Scientist: A phenylalanine sits in a loop of our target, guanylate kinase from Cereibacter sphaeroides, and a 74-residue minibinder is modelled against it.

The target sequence is: MARRGLLLILSSPSGAGKSTLSKRLTAWDPSIRFSVSATTRAPRPGEVDGRDYYFRTRDEFIAAVEAGEMLEHAEVFGNFYGSPKAPVEKALEQGHDTLFDIDWQGGQQIRNSSLGRDVVSIFVLPPSIGELDRRLRSRAQDSEEVIATRMARSKDEISHWAEYDYVLVNRDLDLAEEQLKMILSAERLRRDRQPDLMDFVRGLNGEFETR

The starting binder is: RISADEVIDKYMRFFHYDDNEDSDPDELNRAAREIFSALGEFLAQYGIELSKAELAEILASPSLASAVLERLRQ

Predicted structure:
């Protein structure tokens, strides 16, 4: 039976396991689509329009925002970044889930958008700040100032933990992966994501009438 | 001599590697050193000398970093 897709927001501070969990999730279900962002920055060597980003001029991007064609956007150091709505709407109608790699600010915008009721948002916490610090340092940082910069960024992201529908503590990567799968599987079964159920039940009632 | 745009590019590279747990740790370390050096050099062109701790404070806040770079660009 066909279902409507959903918008999956998976967020975490760096070092809490998000990248690995995202890879495991998409390996488990290859039908999950990544949202391709639009940007006004110039492409770097090797980047492909429509694959890595939708590369746009500043005027094109602003026009898209004014036309309501972005689910979320931000200006970061003079360049715009955003998530185009049309590809996501198409995926939803086809019964495909779309995975978003965005921060809490982008998450707020998507939840407040016309697609907000399709959102499932998950935040992944580290098991402790000591463990987060240890993971950041294991990537061979040269100075305490760099570590402090990265920790401050993580603290800001963690401070928004309660805005998410689900919160996982990643004590065990295999367990966290199973928890993600359980959440996604359960959310796919929600009645309002199964538009054919009314006709299916009507059919069952019809069977009763002909017995 | 280093432009605001060069500092921004190096800062965005640092974000890229820091946000991606699978990125090459050597590239992350290089990007981190480059952004501290670039911001320090940029500010020095305007007679502003900050400690590494002060540079880290600016870099920890993208909005603060953006405001500093934009003010001096003008």
């Amino acid at each position: 039976m066909a279902r409507r897709g959903l918008l999956l927001i998976l967020s975490s501070p760096s070092g809490a396991g998000k990248s690995t969990l995202s890879k495991r999730l998409t390996a488990w279900d290859p039908s999950i689509r990544f949202s391709v962002s639009a940007t006004t920055r110039a492409p770097r060597p090797g980047e492909v329009d429509g694959r890595d980003y939708y590369f746009r001029t500043r005027d094109e991007f602003i026009a898209a925002v004014e036309a309501g064609e972005m689910l979320e956007h931000a200006e970061v150091f003079g360049n715009f970044y955003g998530s185009p709505k049309a590809p996501v709407e198409k995926a939803l109608e086809q019964g495909h889930d779309t995975l978003f790699d965005i921060d809490w600010q982008g998450g707020q915008q998507i939840r407040n958008s016309s697609l907000g009721r399709d959102v499932v948002s998950i935040f992944v916490l580290p098991p402790s700040i000591g463990e987060l610090d240890r993971r950041l340092r294991s990537r061979a940082q040269d100075s305490e100032e760099v570590i402090a910069t990265r920790m401050a960024r993580s603290k800001d992201e963690i401070s928004h933990w309660a805005e998410y529908d689900y919160v996982l503590v990643n004590r065990d990567l295999d367990l966290a992966e199973e928890q993600l799968k359980m959440i996604l599987s359960a959310e796919r079964l929600r009645r309002d994501r199964q538009p054919d159920l009314m006709d299916f039940v009507r059919g069952l009632n019809g069977e009763f009438e002909t017995r | 001599r280093i432009s605001a745009d060069e500092v921004i590019d190096k800062y965005m590279r640092f974000f890229h590697y820091d946000d991606n747990e699978d990125s090459d740790p050597d590239e992350l370390n290089r990007a981190a050193r480059e952004i501290f050096s670039a911001l320090g050099e940029f500010l020095a062109q305007y007679g502003i000398e900050l400690s590494k701790a002060e540079l880290a404070e600016i870099l920890a806040s993208p909005s603060l970093a953006s405001a500093v770079l934009e003010r001096l660009r003008q």

How do they meet?

Colleague: The binder's first and fourth helices gather around that residue, Phe77. Its first three helices also meet the target helix bearing Val146, Thr149, Arg150 and Arg153. All structures and binding outcomes here are computational estimates, with no measurement behind them.

Scientist: Taking the start as the running best, what does F36A do?

Colleague: It comes out behind in the prediction. Phe36, in the binder's second helix, rests against target Glu145 and Val146. With alanine the binder cannot be placed reliably, so its contacts are unknown, but losing the ring probably removes useful packing.

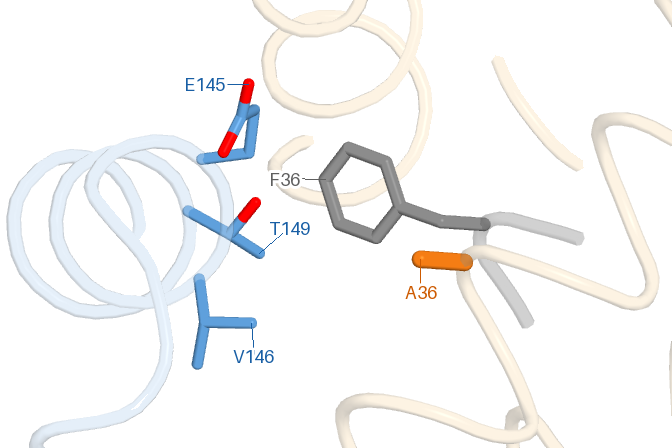
F36A, with the old side chain gray, the new one orange, and target Glu145, Val146 and Thr149 blue. Only one of the repeated predictions is pictured each time, with dashes for its possible hydrogen bonds; the description keeps to bonds found in a majority of the models.

Scientist: What about D22E, in the loop after the first helix?

Colleague: It is computed to be neutral and is not kept. Either acid forms a salt bridge with target Lys23. The longer glutamate also lies against that lysine and hydrogen bonds to target Thr20, while nearby hydrogen bonds rearrange, with no evident net benefit.

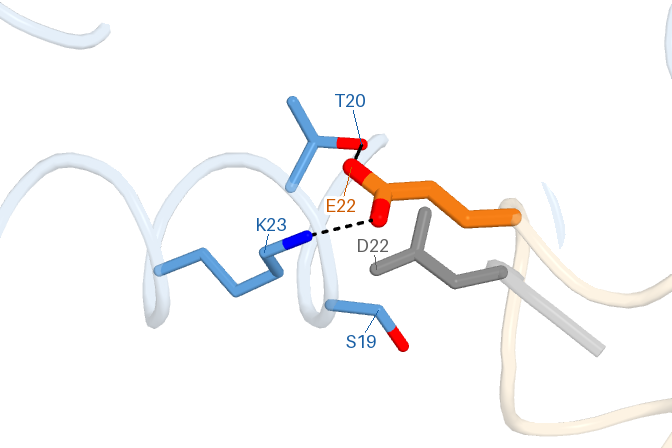
D22E beside target Ser19, Thr20 and Lys23.

Scientist: And a larger ring in the first helix, F14W?

Colleague: That comes out level, so phenylalanine stays. Packing moves from target Arg150 to Thr149 and Arg153, while binder Asp19 loses its salt bridge to Arg153. The gains and losses may cancel.

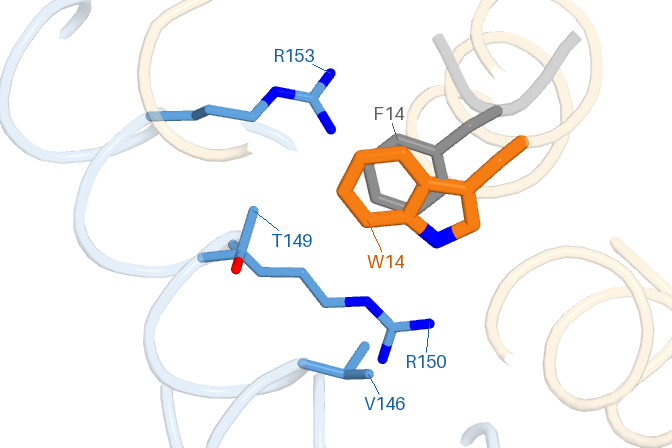
F14W with target Val146, Thr149, Arg150 and Arg153.

Scientist: How does A56H fare in the third helix?

Colleague: The prediction is about even, and alanine stays. Histidine still touches target Glu145 and hydrogen bonds to Thr149, and it also reaches Ala148. However, the binder shifts, and its Met12, Phe14 and Phe15 give up some packing, perhaps offsetting the additions.

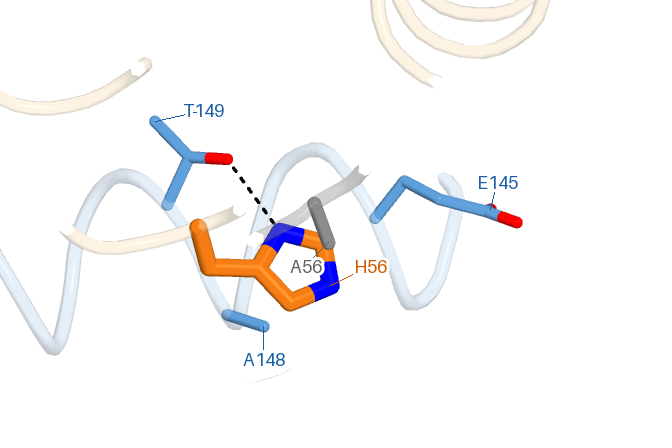
A56H near target Glu145, Ala148 and Thr149.

Scientist: What happens with N29E in the second helix?

Colleague: It is computed to be neutral and is left out. Asparagine lies against target Ala140 and glutamate against Gln141, apparently an even trade along the same loop.

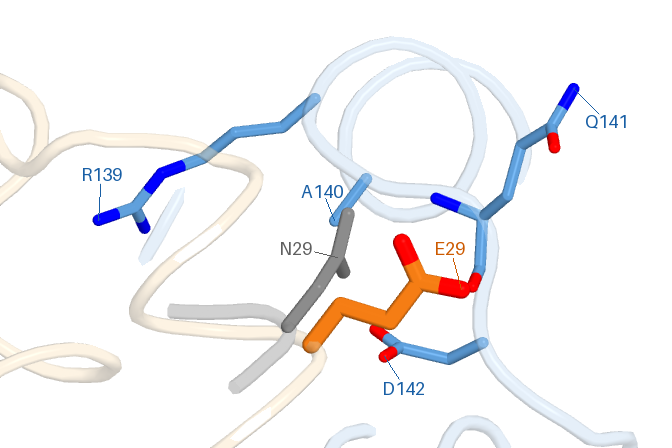
N29E alongside target Arg139, Ala140, Gln141 and Asp142.

Scientist: And D18F, near the end of the first helix?

Colleague: It comes out far ahead in the prediction and becomes the running best. Aspartate forms salt bridges with target Arg150 and Arg153, whereas phenylalanine packs against both and against Thr149. Arginine offers a hydrocarbon stem and a flat charged group, and both can accommodate an aromatic ring, which may explain the preference. The binder also shifts: its His16 meets target Arg44 and its Leu28 meets target Val146, while its Phe14 and Phe15 leave the arginines. Some of the benefit may come from this new seating.

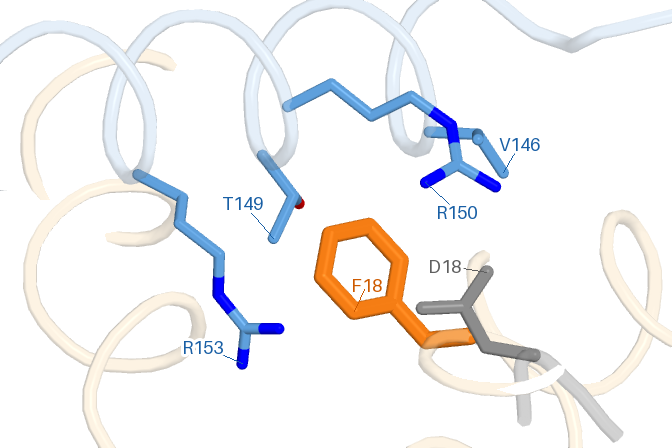
D18F, with the old binder laid onto the new pose, against target Val146, Thr149, Arg150 and Arg153.

Scientist: With Phe18 in the binder, what does H16R do?

Colleague: It comes out level, and histidine stays. Both side chains lie against target Arg44, but the replacement exchanges a hydrogen bond for neighboring positive charges. That looks costly, and the contacts do not clearly explain why it is tolerated.

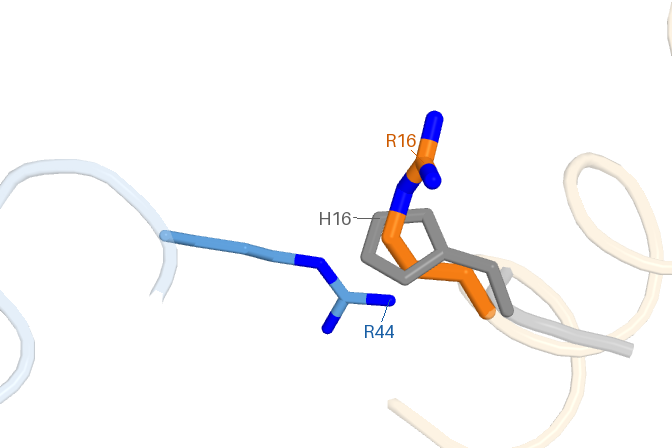
H16R next to target Arg44.

Scientist: What about N29L?

Colleague: This trial is computed to be unfavorable. In the current pose, binder Asn29 hydrogen bonds to the backbone of target Gln141 and Ser143, and to the Ser143 side chain. Leucine only grazes Ser143. Although similar in size, it lacks the amide that makes those bonds, a possible reason for the setback.

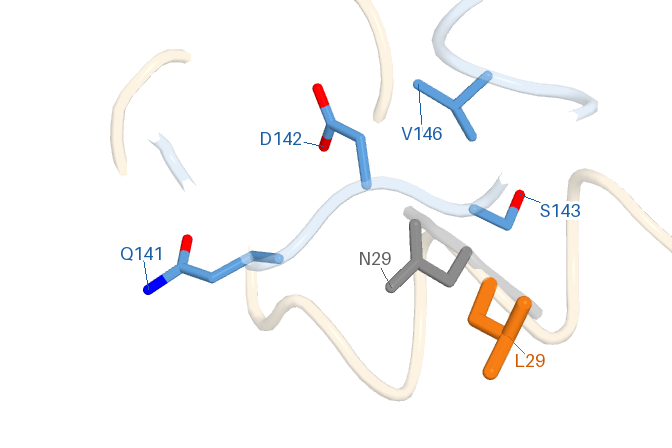
N29L with target Gln141, Asp142, Ser143 and Val146.

Scientist: How does L28W, next door, compare?

Colleague: It comes out behind in the prediction, so leucine stays. Both residues rest on target Val146, and the contacts do not explain the difference. The bulkier ring may simply fit less comfortably.

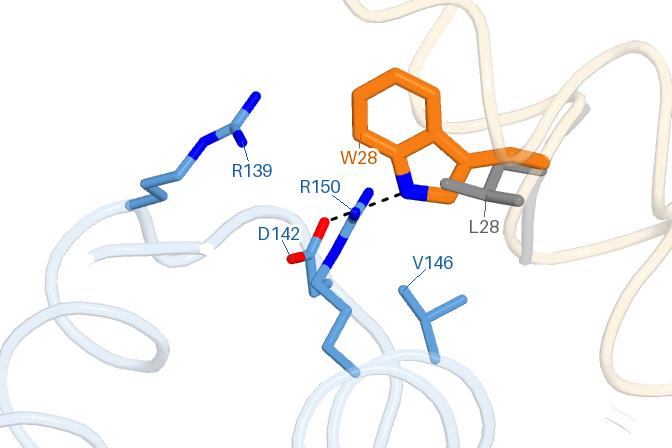
L28W near target Arg139, Asp142, Val146 and Arg150.

Scientist: And S63R in the fourth helix?

Colleague: That replacement is computed to be favorable and joins D18F in the running best. Serine scarcely reaches target Gln105. Arginine lies along it, hydrogen bonds to it and forms a salt bridge with target Asp103, so length and positive charge both seem useful. Binder Ser66 also gains contacts with target Val76 and Phe77, although binder Glu57 loses its salt bridge to target Lys155.

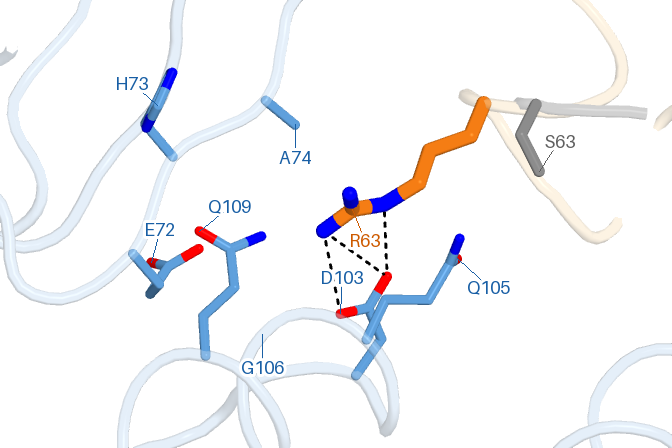
S63R with target residues including Asp103, Gln105, Gly106 and Gln109.

Scientist: What does S66N do on that background?

Colleague: It comes out behind in the prediction. Serine, in the binder's fourth helix, nestles against target Val76 and Phe77 and hydrogen bonds to the Phe77 backbone. Asparagine retains only the Phe77 packing, suggesting that the short hydroxyl group better matches this loop.

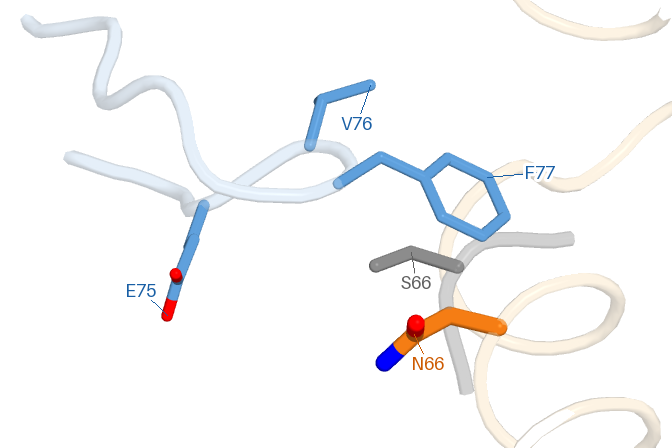
S66N beside target Glu75, Val76 and Phe77.

Scientist: What about D26Y, early in the second helix?

Colleague: It is computed to be neutral and is not carried forward. Neither residue keeps a stable contact with the target, so the ring presumably has nothing to settle against.

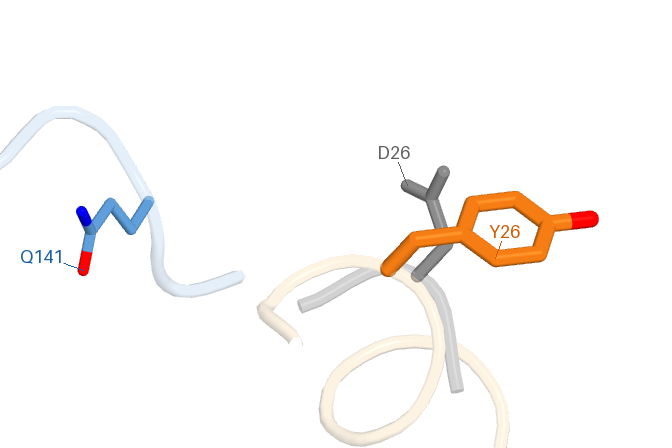
D26Y shown with target Gln141.

Scientist: And R33M, further along that helix?

Colleague: The prediction is essentially unchanged, and arginine stays. It only brushes target Glu145, and methionine makes no lasting contact, so there seems little to lose.

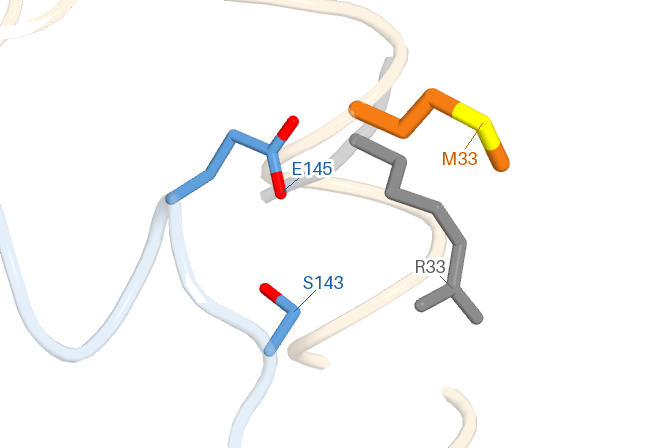
R33M shown with target Ser143 and Glu145.

Scientist: How does N29R fare?

Colleague: It comes out level, leaving asparagine in place. Arginine leans on target Ser143 without asparagine's hydrogen bonds, so their loss cannot alone explain the leucine result. Perhaps this loop prefers a polar neighbor, or arginine's closer contact compensates.

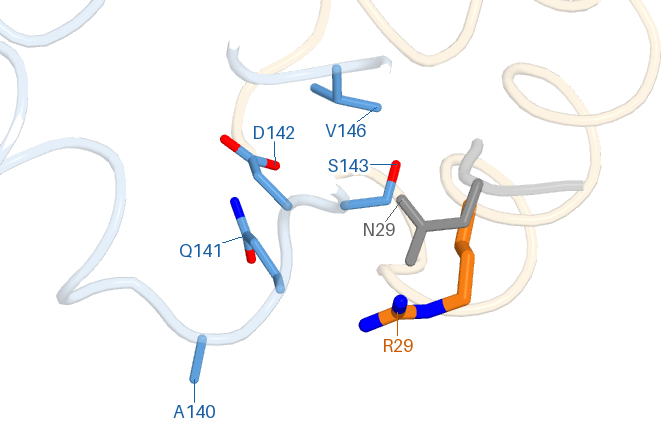
N29R near target Ala140, Gln141, Asp142, Ser143 and Val146.

Scientist: What happens with Y11A in the first helix?

Colleague: It comes out ahead in the prediction and enters the running best. Alanine still touches target Phe77, as tyrosine does, and binder Phe15 now reaches that ring too, while binder Ala60 loses contact with target Thr149. A smaller residue may let its neighbors close around Phe77.

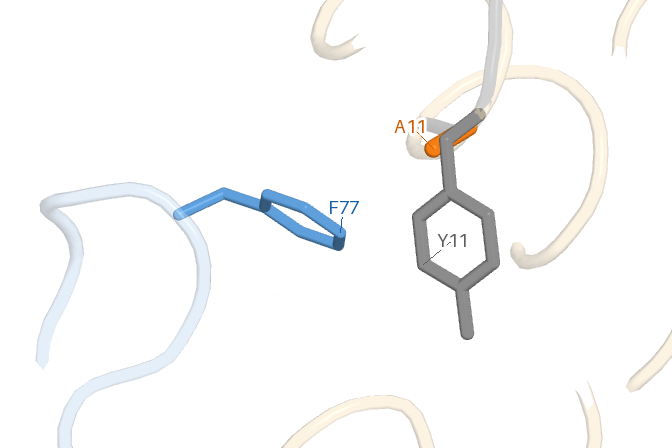
Y11A against target Phe77.

Scientist: And the charge reversal E57R, in the third helix?

Colleague: It is computed to be neutral, so glutamate stays. Glutamate skims target Ala152 and Lys155, and arginine skims only Ala152, probably too lightly for charge to matter. Elsewhere, binder Pro25 gains contact with target Gln141 as binder Leu69 leaves target Phe77.

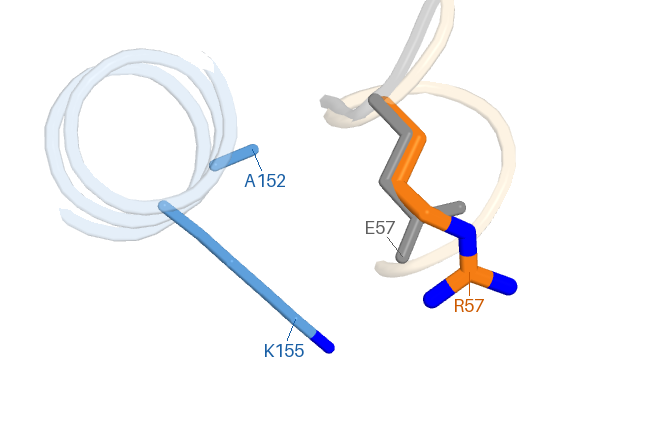
E57R near target Ala152 and Lys155.

Scientist: Which design is best overall?

Colleague: Y11A+D18F+S63R, which comes out far ahead of the start in the prediction and has a confidently modelled interface.

Its sequence is: RISADEVIDKAMRFFHYFDNEDSDPDELNRAAREIFSALGEFLAQYGIELSKAELAEILASPRLASAVLERLRQ

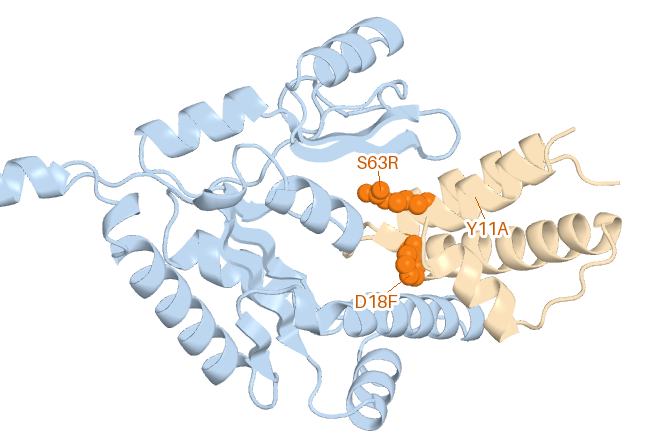
The whole complex, with the target pale blue, the binder pale orange and the Y11A+D18F+S63R side chains as orange spheres.

Scientist: What does this target want from a binder?

Colleague: The predictions favor an aromatic ring at binder position 18, lying against target Val146, Thr149, Arg150 and Arg153, and a long positive side chain at 63 to reach target Asp103. Around target Phe77, they favor a small residue at binder position 11 among the hydrophobic Ile8, Met12, Phe15 and Leu69, with serine at 66 bonding to the target backbone. In the binder's second helix, they favor Phe36 against target Glu145, Leu28 against target Val146, and a polar residue at 29 beside target Ser143.

They argue against trimming binder position 36 to alanine, enlarging 28 to tryptophan or 66 to asparagine, and placing leucine at 29. The replacements tried at 26, 33 and 57, which hardly meet the target, offer no predicted gain.